# Nanobody variants against ribosomal RNA small subunit methyltransferase D

The target was ribosomal RNA small subunit methyltransferase D from Xanthomonadales.

Target sequence: MGEVRIIGGSLKRSKLPVPDRPGLRPTPDRVRETLFNWLGPSVRGARALDLCAGTGVLGLEALSRGADFVHFNETDFALAAQITSALERFRMADRARVTHDDARQLLAGTVAGGFDLVFVDPPYQASLWPDLLPKLPAWLNPAAKVYVEHPIDVELALDDEWRVLKQARAGRIHYCLLQRTAGSADSLHLRQAASL

Starting nanobody, numbered sequentially rather than by an antibody scheme: QVQLQESGGGLVQAGGSLRLSCAASGNTFSDNAYGWYRQAPGKEREFVAAIFTDGDTNYADSVKGRFTISRDNAKNTVYLQMNSLKPEDTAVYYCASIVYRYWGQGTQVTVSS

Backbone model:
């Protein structure tokens, strides 16, 4: 059983266990450091979604750096329970929600509010990107940023309503920070909510 | 919107060389990362090489040392130089965006033994 650590913010150097699970590969320290440097001050006050949370290290890093709220979703019950226990240990449970659900089912549900920041880091063997990415726009606040991590040989197939803000590579892993064009703020759900 | 058009495919003997070109249309070429992919008959499409906006590159293990990907931002073109070709390199080769759904129509490469 390995460990992963929080790099910055109020939880700096706190450790999370990494249990032996098929497909569980926490984002490496260097990649997480780069991601949060790209995000900079935009994390403070953000509502974030850690869609395929795993150990929860991305969402916990966001809380550590001043995110107002993180929704953690994880399909593995034991990992979801570990995220809940970590939130209680760090006294951050009132700034978080943990769901135990398939990410595809979560995104097919009713949108109750949007997110400013979404982490999309599904297990590589499941090839979930084509199922998840088209559903995301309904969940995004204006100017939201979406982090996507994928093996370089796995197609993301994004349409041109997505803009790449930043991208980099760590070995065979490509990772990028995305944003919808201005049209994503006009989704039917958000348009209906705004037309009062 | 980006359109991609491959050229340079053909028939070549084992040990030979071939250079593929991928012309991109659109005003965002230099902002995109591109890759070459290939699909042999009856097989799944596989990654060959990628080139990123900073010029960094990545290669599949099966082609490393034999193939070189490059780009010319002034010509909006990505290249794949293929040396020491083997019959197992026979496939349709596609140019594509790493991130977007932009794909070319493909160009056939056939390596005879």
């Amino acid at each position: 059983m390995g460990e992963v650590r929080i790099i910055g913010g109020s939880l700096k150097r706190s450790k999370l266990p990494v249990p032996d699970r098929p497909g569980l590969r926490p984002t490496p320290d260097r990649v997480r450091e780069t991601l949060f440097n790209w995000l900079g001050p935009s994390v403070r006050g953000a509502r974030a979604l850690d869609l395929c949370a795993g150990t929860g290290v991305l969402g916990l890093e966001a809380l550590s750096r001043g995110a107002d709220f993180v929704h953690f979703n994880e399909t593995d019950f034991a990992l979801a329970a570990q995220i809940t226990s970590a939130l209680e240990r760090f006294r951050m449970a009132d700034r978080a929600r943990v769901t135990h659900d398939d990410a595809r089912q979560l995104l097919a549900g009713t949108v109750a509010g949007g997110f400013d920041l979404v982490f999309v880091d599904p297990p590589y063997q499941a090839s979930l990107w084509p199922d998840l990415l088209p559903k995301l726009p309904a969940w995004l606040n204006p100017a939201a940023k979406v982090y996507v991590e994928h093996p370089i040989d796995v197609e993301l197939a994004l349409d041109d309503e997505w803009r790449v803000l930043k991208q980099a590579r760590a070995g065979r892993i490509h990772y990028c920070l995305l944003q919808r064009t201005a049209g994503s703020a006009d989704s039917l759900h958000l348009r209906q909510a705004a037309s009062l | 919107q980006v359109q991609l058009q491959e050229s340079g495919g053909g028939l070549v003997q084992a040990g030979g060389s071939l250079r593929l070109s991928c012309a991109a249309s659109g005003n965002t070429f230099s902002d995109n990362a591109y890759g070459w992919y290939r699909q042999a008959p009856g097989k799944e499409r596989e990654f060959v090489a990628a080139i990123f906006t900073d010029g960094d590159t990545n290669y599949a293990d099966s082609v490393k040392g034999r193939f070189t990907i490059s780009r010319d931002n002034a010509k909006n073109t990505v290249y794949l130089q293929m040396n020491s070709l083997k019959p197992e390199d026979t496939a349709v080769y596609y140019c594509a965006s790493i991130v977007y759904r932009y794909w070319g129509q493909g160009t056939q490469v056939t390596v005879s033994s």

Every structure, gain, loss and neutral effect described here was computed, not measured.

## Mutant 1

Y59S in CDR2 and R101Y in CDR3 together were predicted to be strongly deleterious relative to the starting nanobody, the initial incumbent. The backbone of binder Tyr59 had hydrogen-bonded to target Arg172. Binder Arg101 had lain against target Ala157 and Asp159 and made a backbone hydrogen bond with Leu158. Removing a positive charge beside that acidic loop may have hurt, but the mutant had no reliable pose and neither change was tested alone.

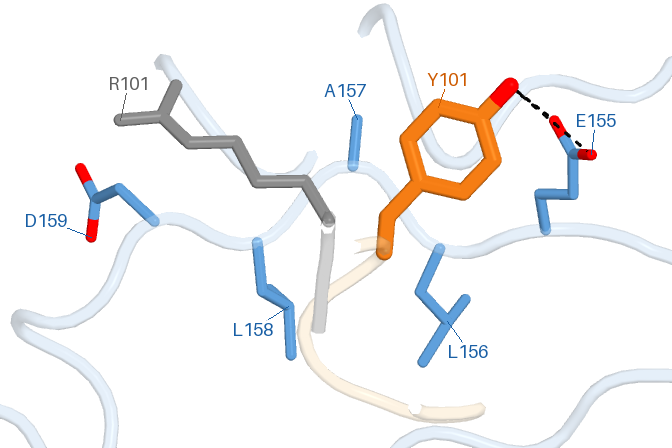
R101Y near target Ala157, Leu158 and Asp159, with the old side chain gray, the new one orange and target residues blue. Throughout, dashed lines are the polar contacts of just the one model drawn; some don't hold up in repeat predictions, and the text doesn't count them.

## Mutant 2

With I98Y in CDR3, predicted affinity fell sharply. Binder Ile98 had only grazed target His150, Leu156 and His174. No dependable placement emerged for the mutant, and the space may have been too tight for a tyrosine ring.

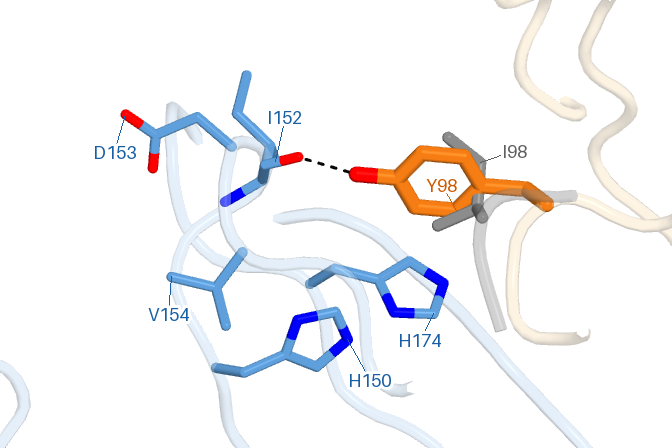
I98Y with target His150, Ile152 and His174.

## Mutant 3

F52Y in CDR2 gave a large predicted loss. Binder Phe52 had rested on target Ile152, Arg169 and His174, and the mutant's binding mode was uncertain. Tyrosine adds only a hydroxyl, which suggested that this spot lacked room or a partner for a polar tip.

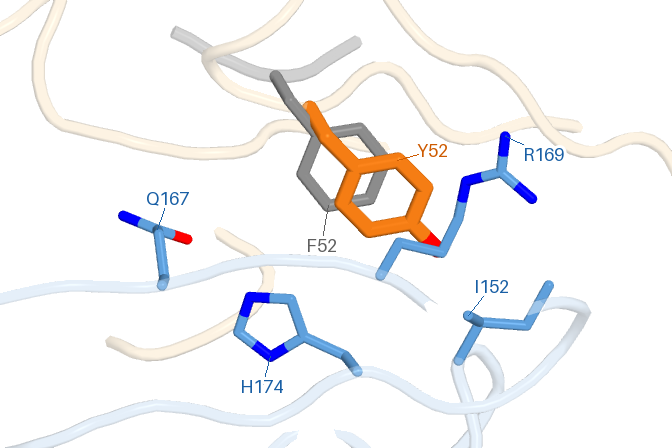
F52Y with target Ile152, Arg169 and His174.

## Mutant 4

Y100E in CDR3 was predicted to destabilize the complex severely. Binder Tyr100 had packed against target Leu158, Asp159, Asp160, Trp162 and Val164, while hydrogen-bonding to the backbone of Trp162 and Val164. The mutant could not be placed with confidence. Glutamate gave up the ring and probably brought an unwelcome charge toward the target's aspartates.

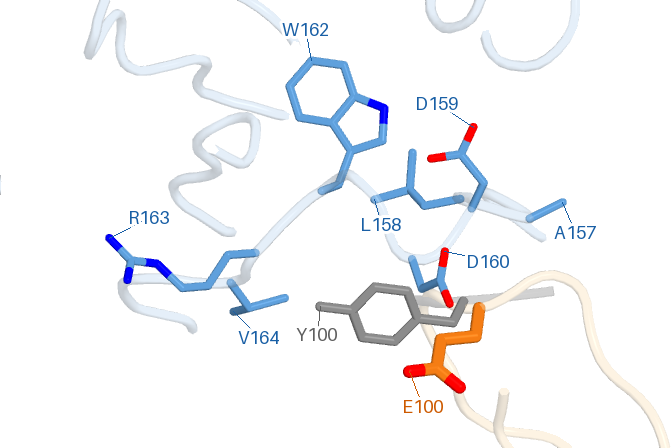
Y100E laid onto the incumbent's pose, with target Leu158, Asp159, Asp160, Trp162 and Val164.

## Mutant 5

Pairing F52Y with N58T, both in CDR2, was predicted to diminish binding. Binder Asn58, like Phe52, had leaned on target Arg169. The loss was smaller than with F52Y alone, but without a trustworthy pose the contacts could not explain the difference.

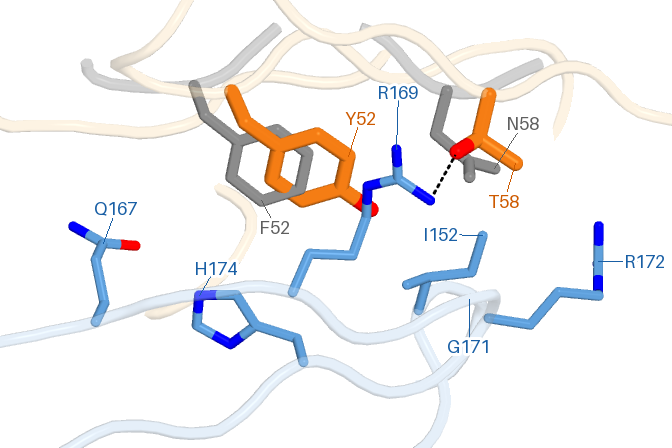
F52Y and N58T with target Ile152, Arg169, Arg172 and His174.

## Mutant 6

T57A in CDR2 was predicted to be neutral and was not kept. The backbone of binder Thr57 had hydrogen-bonded to target Arg169, which alanine only brushed. Binder Asn58 also left target Arg169, and binder Tyr100 left target Asp159. In exchange, binder Asp31 and Tyr102 reached target Gln167 and Asp160, respectively. The threonine side chain appeared dispensable.

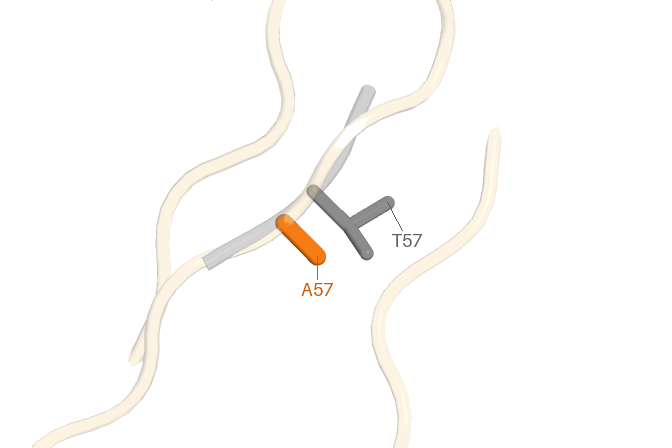
T57A, with no target residue close enough to be drawn.

## Mutant 7

Predicted affinity fell with Y100M. No convincing pose replaced the one in which binder Tyr100 lay between target Leu158 and Val164. Methionine is hydrophobic but lacks both the flat ring and the hydroxyl, so nonpolar bulk alone seemed insufficient.

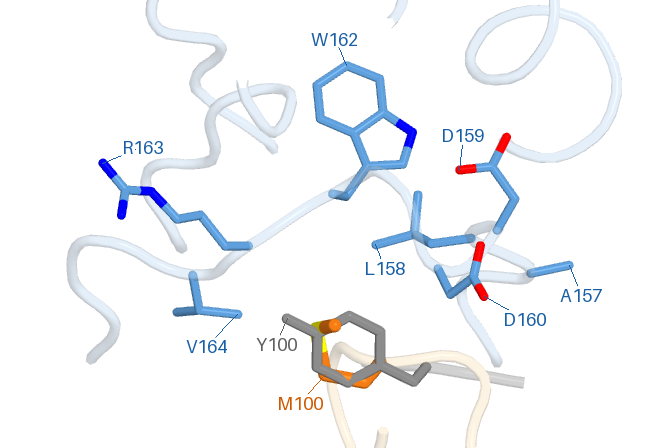
Y100M with target Leu158, Trp162 and Val164.

## Mutant 8

Y100F was predicted to be deleterious. Binder Phe100 still packed against target Leu158, Trp162 and Val164, but lost the hydrogen bonds to the target backbone and the contacts with Asp159 and Asp160. This suggested that the ring helped seat the nanobody, while tyrosine's hydroxyl added a useful polar anchor.

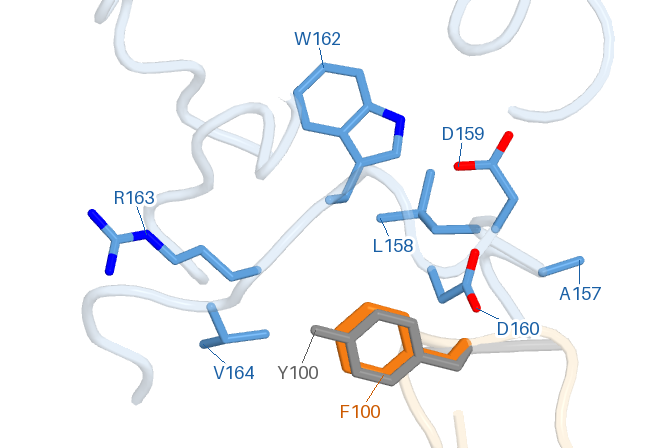
Y100F with target Leu158, Asp160, Trp162 and Val164.

## Mutant 9

Together, V99L and Y100H in CDR3 brought a large predicted loss. Binder Val99 had packed on target Leu158 and paired backbone to backbone with Ala157 and Leu158. Leucine might have crowded that pairing, and histidine cannot match tyrosine's reach. The pose was unresolved, and the two effects could not be separated.

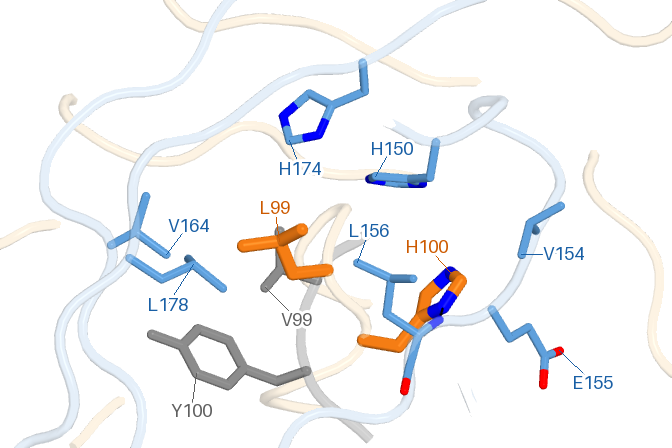
V99L and Y100H with target His150, Leu156 and Val164.

## Mutant 10

D31M in CDR1 was predicted to diminish binding greatly. Binder Asp31 had no consistent contact with the target, and the mutant had no reliable pose, so the contacts left this result unexplained.

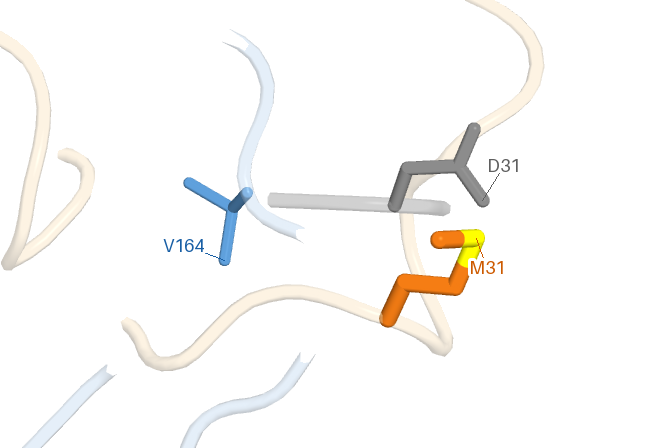
D31M with target Val164.

## Mutant 11

D31E left predicted affinity essentially unchanged, and the incumbent stayed. Binder Glu31 made a hydrogen bond from its backbone to target Gln167, though aspartate had done the same in mutants 6 and 8. Set beside D31M, this hinted that an acidic or polar side chain suited the position.

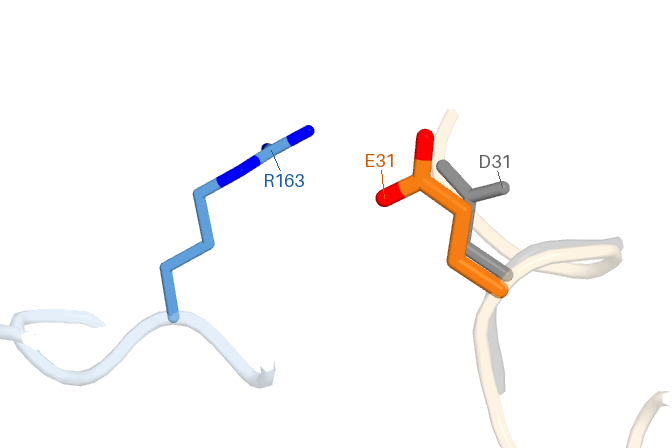
D31E with target Arg163.

## Mutant 12

N58W in CDR2 was predicted to be beneficial, and the mutant became the incumbent. Where binder Asn58 had touched target Arg169, tryptophan packed against Ile152 and Arg172. Its broad indole ring suits both an aliphatic side chain and the flat, charged end of arginine.

Elsewhere, binder Asp31 and Tyr102 engaged target Gln167 and Asp160, while binder Thr57 lost its bond to target Arg169 and binder Tyr100 left target Asp159. Similar shifts had accompanied the neutral T57A, so the new tryptophan packing was the likelier source of the gain.

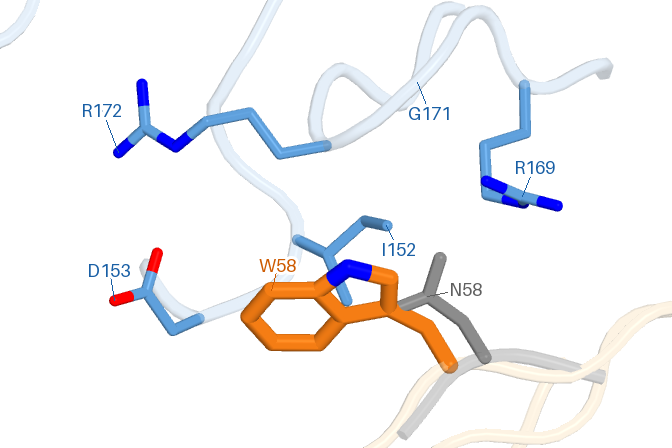
N58W with target Ile152, Arg169 and Arg172.

## Mutant 13

Adding D56Y in CDR2 to the Trp58 incumbent was predicted to destabilize the complex greatly. Binder Asp56 had formed a salt bridge with target Arg169. Tyrosine packed against that arginine instead, and binder Asp54 took over the bridge. Farther away, binder Arg101 lost contact with target Asp159, and binder Tyr102 and Trp103 lost hydrogen bonds to target Asp160 and Glu155. Since the bridge was replaced, this loosening along the acidic loop may have mattered more.

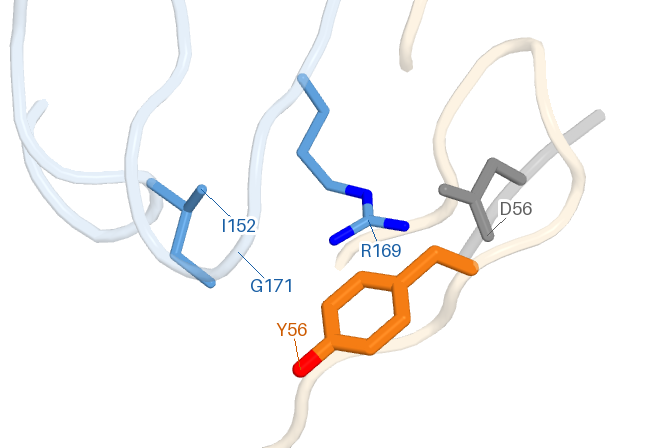
D56Y with target Ile152, Arg169 and Gly171.

## Mutant 14

Predicted affinity dropped steeply when F52W in CDR2 was combined with Y100N in CDR3. No credible pose was found. Tryptophan may have overfilled the space that binder Phe52 occupied beside target Ile152 and His174, while asparagine could hardly reproduce binder Tyr100's packing on target Leu158 and Val164. Either change could have been responsible.

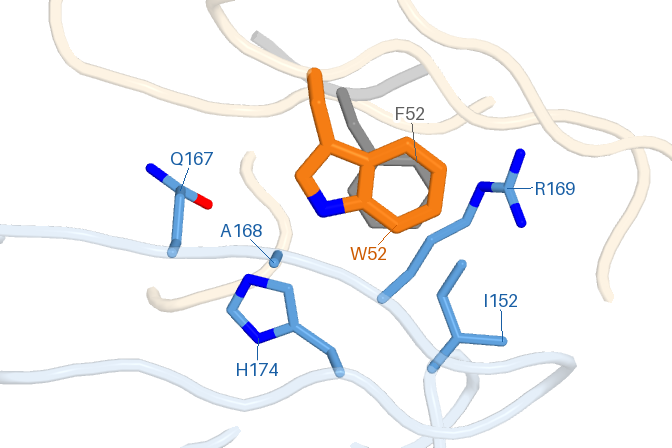
F52W with target Ile152, Arg169 and His174.

## Mutant 15

A33L in CDR1 and D56F in CDR2 together were predicted to boost binding greatly, and both joined Trp58 in the new incumbent. Binder Ala33 had scarcely reached target Gln167, whereas leucine packed on Ile152 and His174. Binder Phe56 spread across target Arg169, Gly171 and Arg172, and binder Asp54 again supplied the salt bridge to Arg169.

In CDR3, binder Ile98 gained a backbone hydrogen bond with target Leu156 and binder Arg101 packed on target Leu158, although binder Tyr100 lost its bond to target Val164. Fuller nonpolar coverage plausibly drove the gain, but neither change could be credited alone. The contrast with D56Y could have reflected the missing hydroxyl, the accompanying leucine, or both.

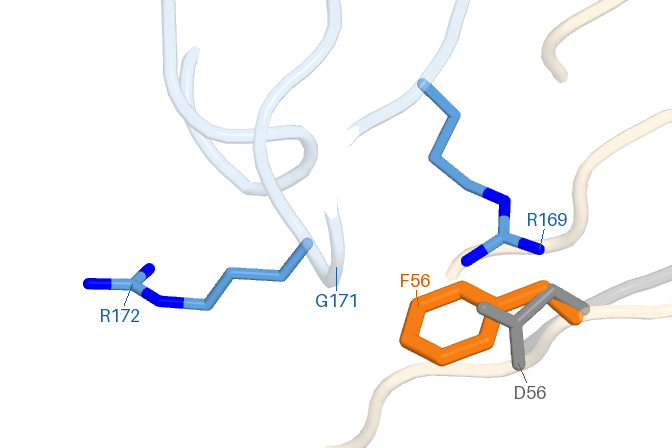
D56F with target Arg169, Gly171 and Arg172, the old binder laid onto the new pose.

## Mutant 16

L33N in CDR1 was predicted to be strongly deleterious. Binder Asn33 hydrogen-bonded to target Gln167 but gave up leucine's packing on Ile152 and His174. Although binder Ile98 picked up target His174, binder Ala50 left target Ile152 and binder Phe56 slipped off target Gly171 and Arg172. The new hydrogen bond seemed a poor substitute for hydrophobic packing that may also have steadied CDR2.

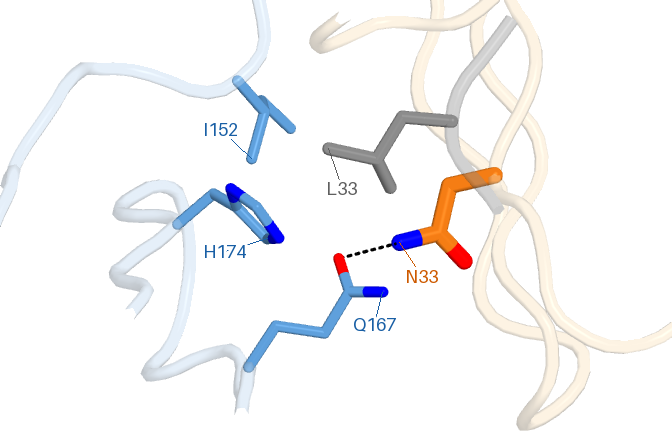
L33N with target Ile152, Gln167 and His174.

## Mutant 17

A large predicted loss followed V99Y in CDR3. The mutant's placement was uncertain, but a bulky ring may have disrupted the close backbone pairing that binder Val99 had made with target Ala157 and Leu158. Valine's compact, branched side chain favors such extended backbones.

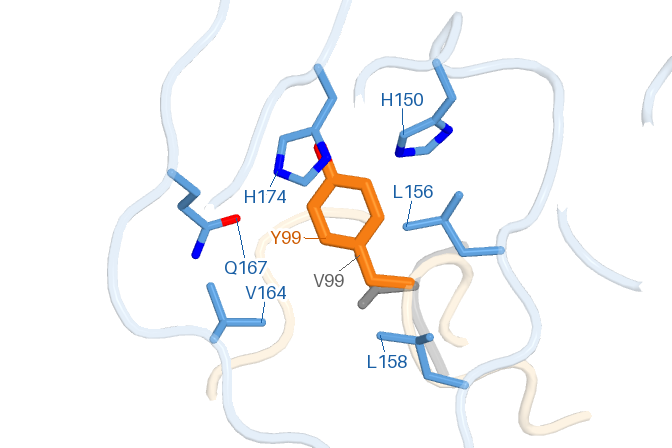
V99Y laid onto the incumbent's pose, with target His150, Leu156, Leu158 and Val164.

## Final design and target preferences

The best design overall was mutant 15, carrying A33L, D56F and N58W. Its predicted binding was far better than the starting nanobody's, though its modelled interface was only moderately confident.

Final sequence: QVQLQESGGGLVQAGGSLRLSCAASGNTFSDNLYGWYRQAPGKEREFVAAIFTDGFTWYADSVKGRFTISRDNAKNTVYLQMNSLKPEDTAVYYCASIVYRYWGQGTQVTVSS

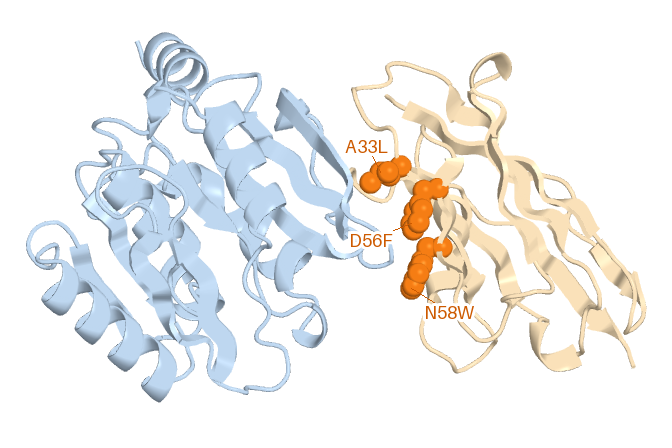
The final complex, with the target pale blue, the binder pale orange and the side chains that differ from the start as orange spheres.

The predictions favored hydrophobic and aromatic coverage of the target surface around Ile152, Arg169, Arg172 and His174. On the binder, that meant leucine at 33, phenylalanine at 52 and tryptophan at 58. Phenylalanine at 56 was favored in the company of Leu33, with binder Asp54 supplying the salt bridge to target Arg169.

Along the target loop from Leu156 to Asp160, the predictions favored the original CDR3. Binder Ile98, Val99 and Arg101 provided backbone pairing, and binder Tyr102 engaged target Asp160. Binder Tyr100 offered a ring for target Leu158 and a hydrogen bond to the backbone of target Trp162, and no replacement tried matched it.

The predictions disfavored tyrosine at binder positions 52, 98 and 99, and at 56 when tested with Ala33. They also argued against asparagine at 33 and methionine at 31, while tolerating glutamate at 31 and alanine at 57.